Reading a nanobody interface on a NUDIX domain-containing protein

The nanobody covers a patch of its target where a strand runs into a short helix and loop, mixing hydrophobic side chains with glutamates. The target is a NUDIX domain-containing protein from uncultured Tenacibaculum sp., possibly a single domain of it. All structures here are computer models, and their binding effects are predictions, not measurements.

Target sequence: MKIVKEYSSGGVIFRKVDNKNKEVLLIRVRKNGFELPKGHIEQGESESQAAIRECKEEVGIINDLVLGDKVGEIAYSFISENKTIQKKVSYYSITFSGVFNYIKPKNTREIIWISERELETIELVNEELRSIIAKCLL

Starting nanobody: QVQLQESGGGLVQPGGSLRLSCAASGSTGIIHLMGWYRQPPGKQREWVATINYYGKTAYADSVKGRFAISRDNAKNTVYLQMNDLKPEDTAVYYCNALPGLNKSWGQGTQVTVSS

Computed backbone of the complex, before any changes:
Amino acid sequence: MKIVKEYSSGGVIFRKVDNKNKEVLLIRVRKNGFELPKGHIEQGESESQAAIRECKEEVGIINDLVLGDKVGEIAYSFISENKTIQKKVSYYSITFSGVFNYIKPKNTREIIWISERELETIELVNEELRSIIAKCLL
Amino acid sequence: QVQLQESGGGLVQPGGSLRLSCAASGSTGIIHLMGWYRQPPGKQREWVATINYYGKTAYADSVKGRFAISRDNAKNTVYLQMNDLKPEDTAVYYCNALPGLNKSWGQGTQVTVSS
């Protein structure tokens, strides 16, 4: 059986609300459930370059983005058309200066800022995202 | 813009129960999170409980086992069942909703636990 590898990168965009509290930006693209902005790594692009680009594309964020550390990965496999697809999504922490400013893309239905308290109950498209998001909120 | 109306507050003796309600109107879609906060006299507003659209809940440690949050999605209403009330539960209780970038808040309802 043929193995196909797919690589994506995304961002955990966070902001400080006060000395103790942070919020993470989530998006909703389809049905019910929030996720982090992400997308395929393009030819000639590093993981971190893709994370920055996908955040700008899927959020429409205008602020200059500041790349932080890699937060983690989500890896999974599935079978499609007699191929095993092995997907890996790398997530980087991302900050910005100034007041959040954006032009919401047409394909992004909602953008929200969530706190640590809200993370426990917010619906996510993939539950593995919860641990990745939590690393930036602590 | 979502508008929120709390009700159900009052004066109750220690050990008693109250049920708070908060109806949301003006929603343009799903209200993903609804919750309760409270502001005790002379203190900052503090989180009490949150519930998502599908009924998943979370509680502050101080109210676990005594308070229960629930919601009726057909009525866009969130409830807080408060049992075994203590004097330290005295506060103005606020509901909130997170339909998007900005939280919406109600005007509050007073709960007083006193003998």

Numbering runs sequentially along each chain, without an antibody numbering scheme. Substitutions are always in the nanobody, and each mutant is compared with its parent, the best design up to that point.

1. What happens with Y54W in CDR2 and L98Y in CDR3? The mutant is predicted to bind far more weakly. In the parent, Y54 hydrogen-bonds to target N32 and rests against E123, while L98 grazes target W113, I114 and E118. Both replacements are bulkier and may crowd the interface, but the mutant has no reliable pose to check.

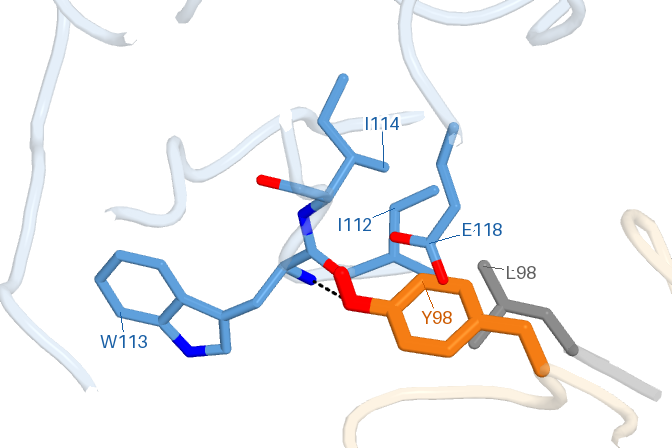
L98Y beside target I112, W113, I114 and E118, with the old side chain gray, the new one orange and target residues blue. In every panel, a dashed line is a polar contact in that particular model; the description keeps to bonds found in a majority of the models.

2. How does H32K in CDR1 fare with A58H in CDR2? Predicted binding is much weaker. H32 lies against target F34 and E110, hydrogen-bonding to the latter, and A58 touches target E120. Lysine could pair with a glutamate but lacks histidine's flat ring, which may matter beside F34. No dependable pose emerges.

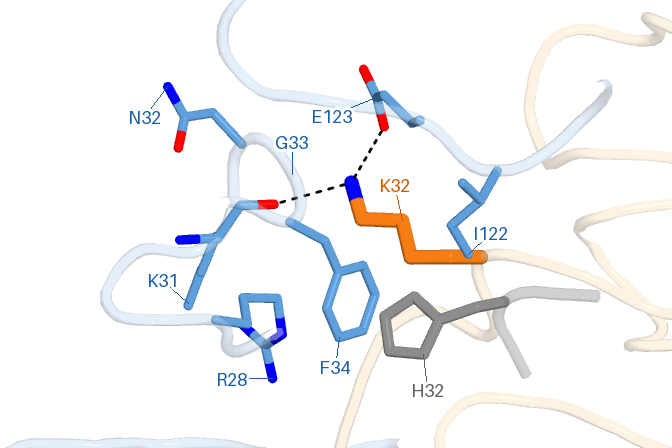
H32K near target N32, F34, I122 and E123.

3. What about L33V in CDR1 with T50P in CDR2? This pair is predicted to bind far more weakly, and its placement is uncertain. L33 nestles against target E118, T121 and I122, and T50 meets T121. Valine may be too short, while proline could distort the strand that carries it.

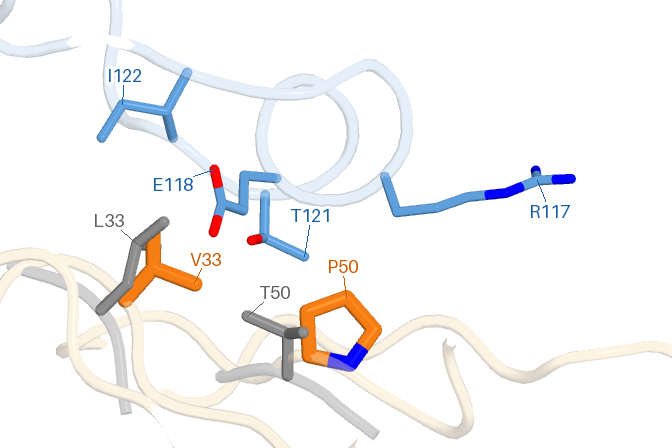
L33V and T50P with target R117, E118, T121 and I122.

4. What do L101V and K103R do in CDR3? The mutant is predicted to bind more tightly and becomes the parent. V101 keeps leucine's contacts with target Y102 and I111, adds target F100, and forms a backbone-to-backbone hydrogen bond with I111. R103 retains lysine's salt bridge to target E118, adds one to E23, and hydrogen-bonds to the W113 backbone. Contact with target T121 shifts from T50 to K56. The smaller valine may let the loop settle closer, and arginine can bond in several directions, but their contributions cannot be separated.

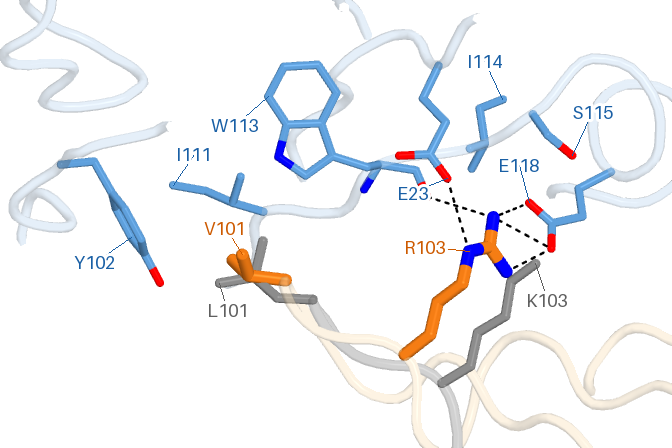
L101V and K103R with target E23, Y102, I111, W113 and E118.

5. How does the design respond to N52Q in CDR2 and G100W in CDR3? Much weaker binding is predicted, with no trustworthy pose. N52 sits on target T121 and hydrogen-bonds to its backbone, a geometry the longer glutamine may miss. G100 skims target I111 and I112, where tryptophan may not fit.

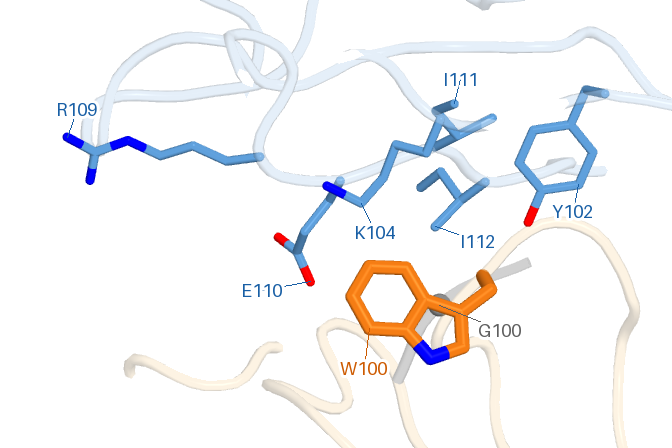
G100W near target Y102, E110, I111 and I112.

6. What follows from H32L with K56Y in CDR2? The mutant is expected to bind far more weakly. Leucine cannot make H32's side-chain hydrogen bond to target E110. Tyrosine removes a positive charge near target R130, but may forfeit K56's hydrogen bond to the target E120 backbone. Without a settled pose, both explanations are tentative.

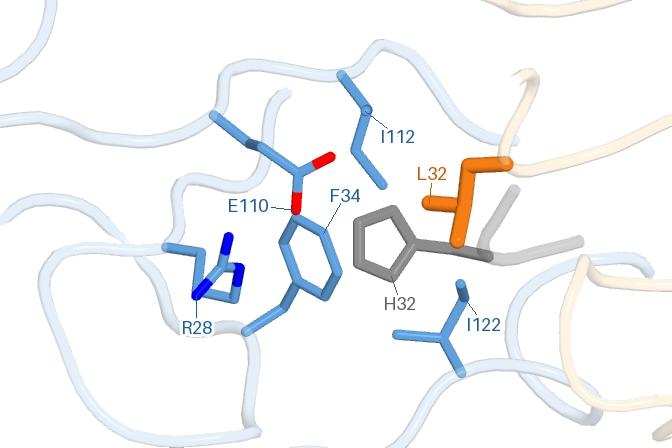
H32L with target F34, E110, I112 and I122.

7. What if A58N is paired with G100L? Modelled binding weakens sharply. N58 only brushes target E120 and T121, whereas alanine sat against E120. L100 finds no lasting partner in place of glycine's light contacts, and V101 loses its backbone bond to target I111. Leucine may be unsettling CDR3.

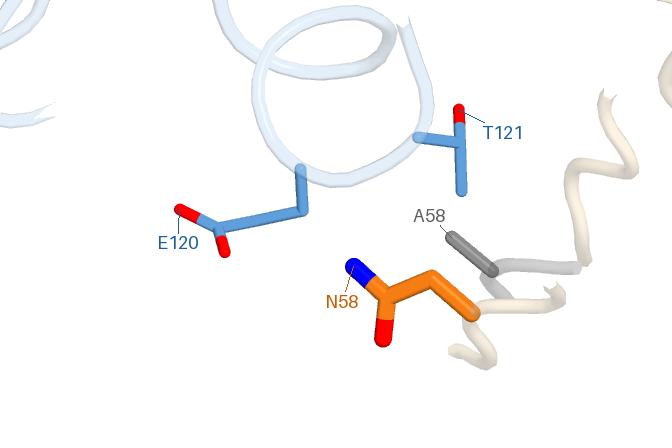
A58N beside target E120 and T121.

8. And A58P with G100R? This mutant is predicted to bind more weakly. Position 58 moves from target E120 to T121. R100 reaches well beyond glycine, forming salt bridges with target E23 and E118 and a hydrogen bond to the W113 backbone, and L98 gains contact with E118. However, V101 loses target F100, Y102 and its backbone bond to I111. Attractive new charge pairs apparently need not repay what is lost nearby.

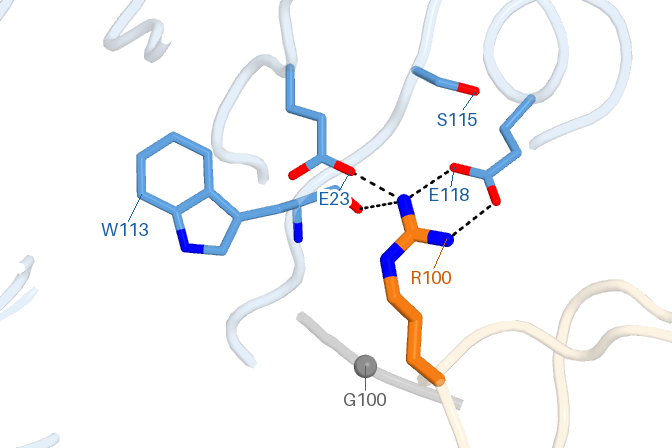
G100R with target E23, W113, S115 and E118, with the old binder laid onto the new pose.

9. What comes of A58Q with N96A in CDR3? The prediction is far weaker binding. Q58 touches target E120 as alanine did, A96 loses asparagine's faint contact with target E118, and T50 regains target T121. These small changes do not explain so large a drop.

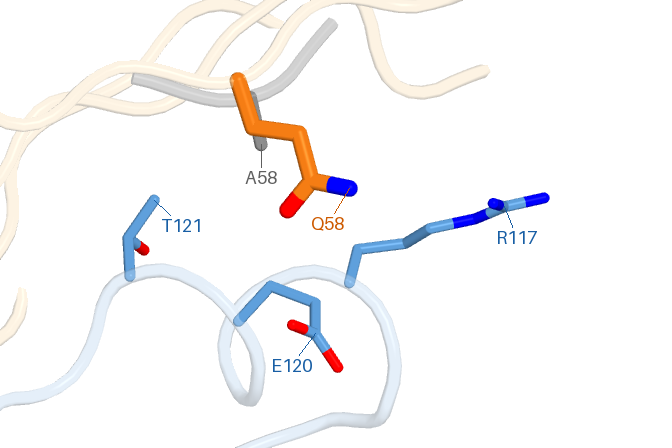
A58Q beside target R117, E120 and T121.

10. How do L33R and N96H perform? They are predicted to weaken binding greatly, leaving the pose unresolved. N96 only grazes target E118. Arginine at 33 might pair with that glutamate, but it also puts a charge where leucine covers target T121 and I122, which is probably costly.

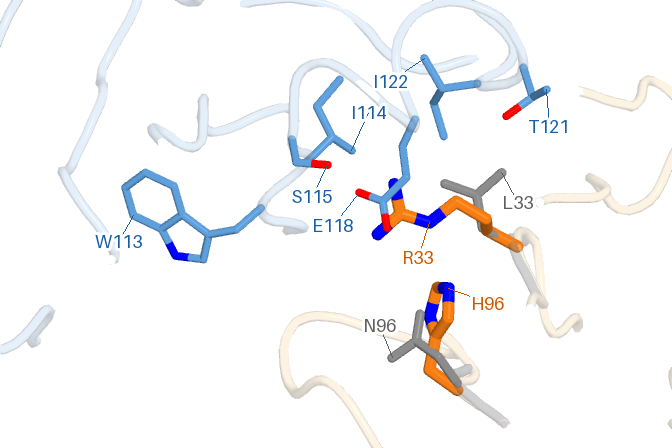
L33R and N96H near target E118, T121 and I122, with the mutant laid onto the parent's pose.

11. What happens when Y54V accompanies R103K? The mutant is predicted to bind much more weakly. Valine scarcely reaches target E123, on which tyrosine rested. Lysine keeps the salt bridges to target E23 and E118 and lies against E118, but loses the W113 backbone bond. T50 again meets target T121. Keeping the charge pairs is not enough here, though either substitution could be responsible.

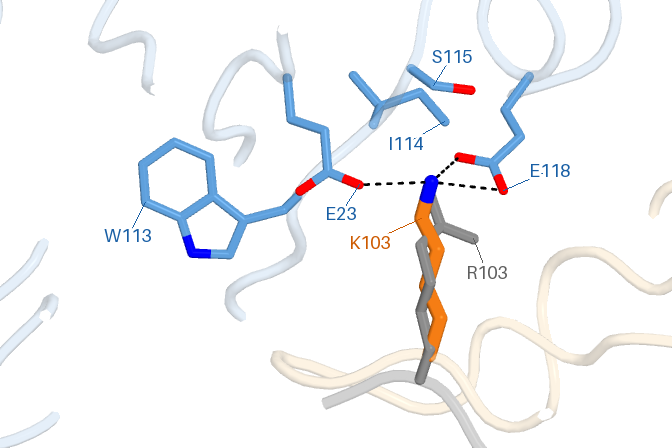
R103K with target E23, W113 and E118.

12. What is the effect of T50A with R103S? Computed binding falls steeply, and no convincing pose is found. T50 makes only glancing contact with target R117, E118 and T121. The likelier cause is serine, which has neither arginine's charge nor its reach toward target E23, E118 and W113.

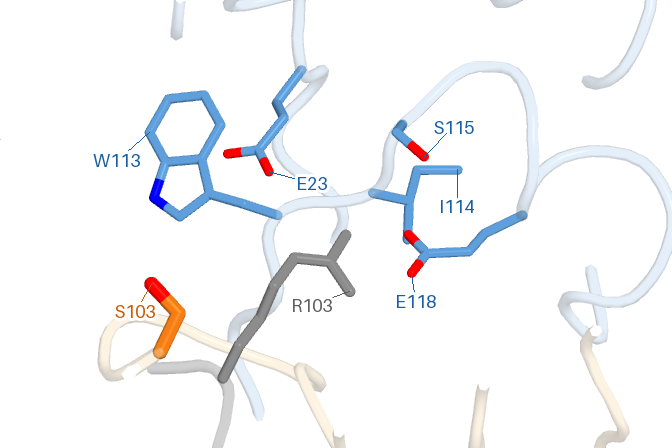
R103S near target E23, W113 and E118, with the mutant laid onto the parent's pose.

13. What about L33P with K56H? Far weaker binding is predicted again, with the placement in doubt. Proline probably cannot cover target E118, T121 and I122 as leucine does, and histidine may fall short of the target E120 backbone that lysine reaches.

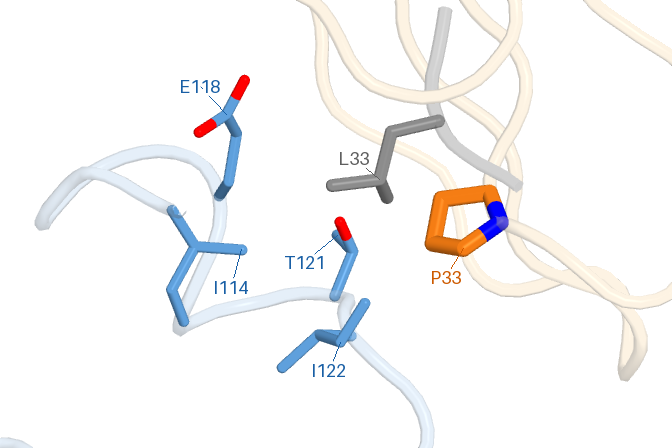
L33P near target I114, E118, T121 and I122.

14. How does CDR3 respond to L98G and V101A? The mutant is expected to bind much more weakly. Glycine gives up L98's contact with target I112. Alanine keeps the backbone bond to target I111 but loses valine's packing against target F100, Y102 and I111. R103 also parts from target E23, while T50 regains T121. The backbone bond seems insufficient without hydrophobic contact around it.

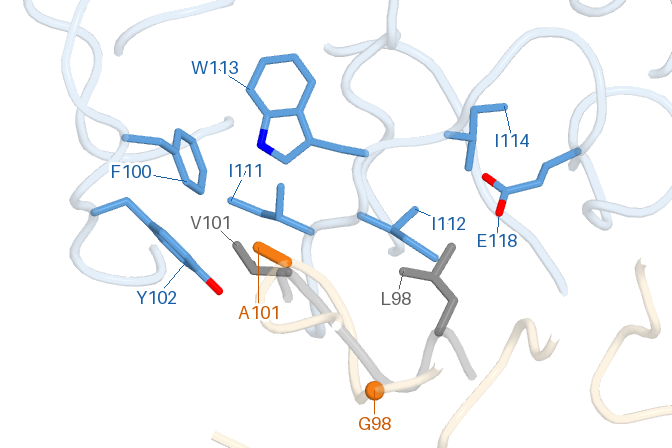
V101A and L98G with target F100, Y102, I111 and I112.

15. What do L33F and L98V bring? The mutant is predicted to bind more tightly, so both carry into the new parent. F33 keeps leucine's contacts with target E118, T121 and I122 and extends to I112, which V98 still touches and H32 now joins. T50 hydrogen-bonds to the target R117 backbone. G100 gains a backbone bond with target W113, while V101 loses its own with I111. The smaller valine may make room for the ring, although neither substitution is tested alone.

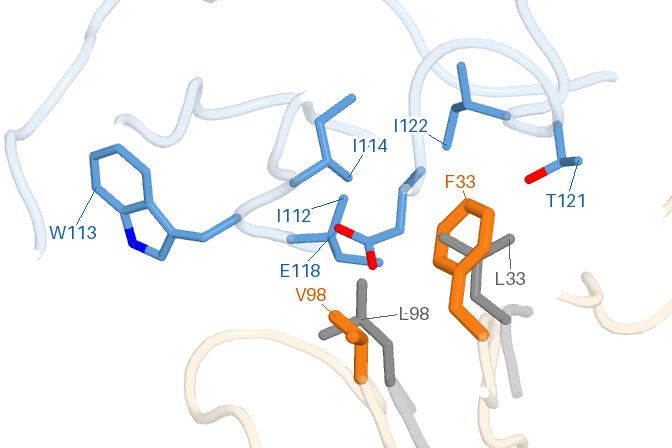
L33F and L98V with target I112, E118, T121 and I122.

16. What results from F33R with N52S? Predicted binding is far weaker, and the model offers no firm pose. Arginine replaces a ring that covers target I112 and I122 with a charged group. Serine may be too short for N52's bond to the target T121 backbone.

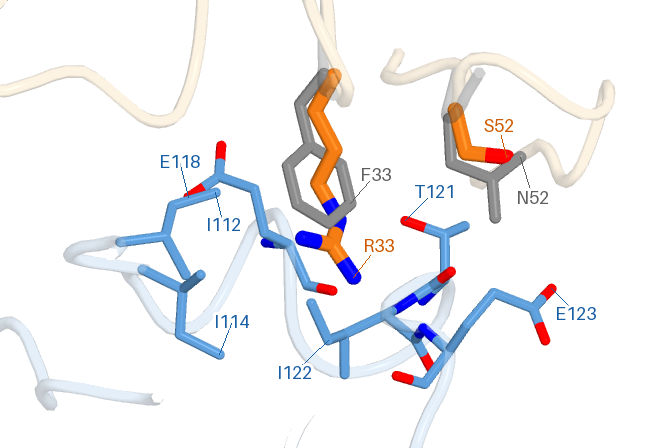
F33R and N52S near target I112, E118, T121 and I122, with the mutant laid onto the parent's pose.

17. And F33D with T57I in CDR2? This mutant is predicted to bind far more weakly and lacks a reliable pose. T57 only skims target E120 and T121. Aspartate is the stronger suspect, since it removes the ring and brings a negative charge near target E118.

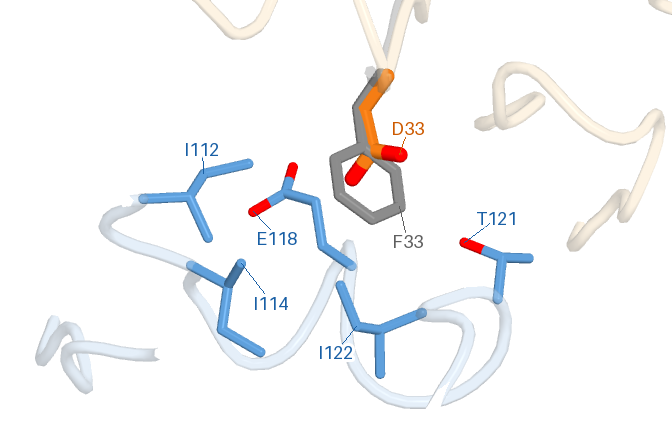
F33D near target I112, E118, T121 and I122, with the mutant laid onto the parent's pose.

18. How does T57H fare with R103W? Binding is predicted to weaken greatly. Histidine, like threonine, remains peripheral. Tryptophan hydrogen-bonds to target E23 and the W113 backbone and lies against E118, but cannot form arginine's salt bridges. T50 loses its bond to target R117, and N52 and A58 lose packing against target T121 and E120. Neutral contacts seem a poor exchange for charge here.

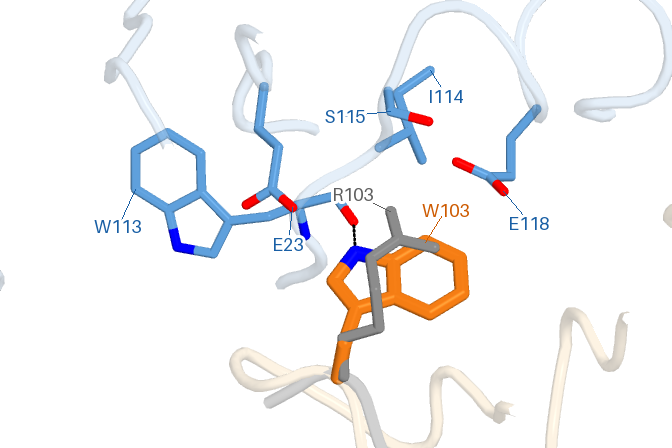
R103W with target E23, W113 and E118.

The best design is mutant 15, carrying L33F, L98V, L101V and K103R. It is predicted to bind far more tightly than the starting nanobody, and its interface is modelled with confidence.

Final nanobody: QVQLQESGGGLVQPGGSLRLSCAASGSTGIIHFMGWYRQPPGKQREWVATINYYGKTAYADSVKGRFAISRDNAKNTVYLQMNDLKPEDTAVYYCNAVPGVNRSWGQGTQVTVSS

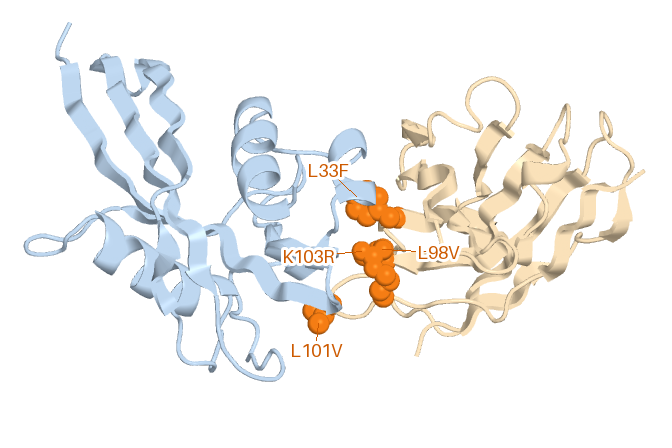
The final complex, with the target pale blue, the nanobody pale orange and side chains that differ from the start as orange spheres.

What does this target want? Because every mutant pairs substitutions, preferences at individual positions remain inferences. The predictions favor a large hydrophobic side chain at nanobody position 33, with phenylalanine spanning target I112, E118, T121 and I122. In CDR3, they favor valine at 98 against target I112 and valine at 101 against target F100, Y102, I111 and W113. Glycine suits 100, where the backbone bonds to target W113, and arginine suits 103, between target E23 and E118.

Around this core, the predictions favor keeping H32 against target F34 and E110, Y54 on target E123, and a small A58 beside target E120. T50, N52 and K56 supply polar groups for the target backbone at R117, T121 and E120, respectively, while framework W47 rests on R117. They disfavor charge, proline or a shorter side chain at 33, bulk at 58 or 100, trimming 98 and 101 to glycine and alanine, and losing the positive charge at 103.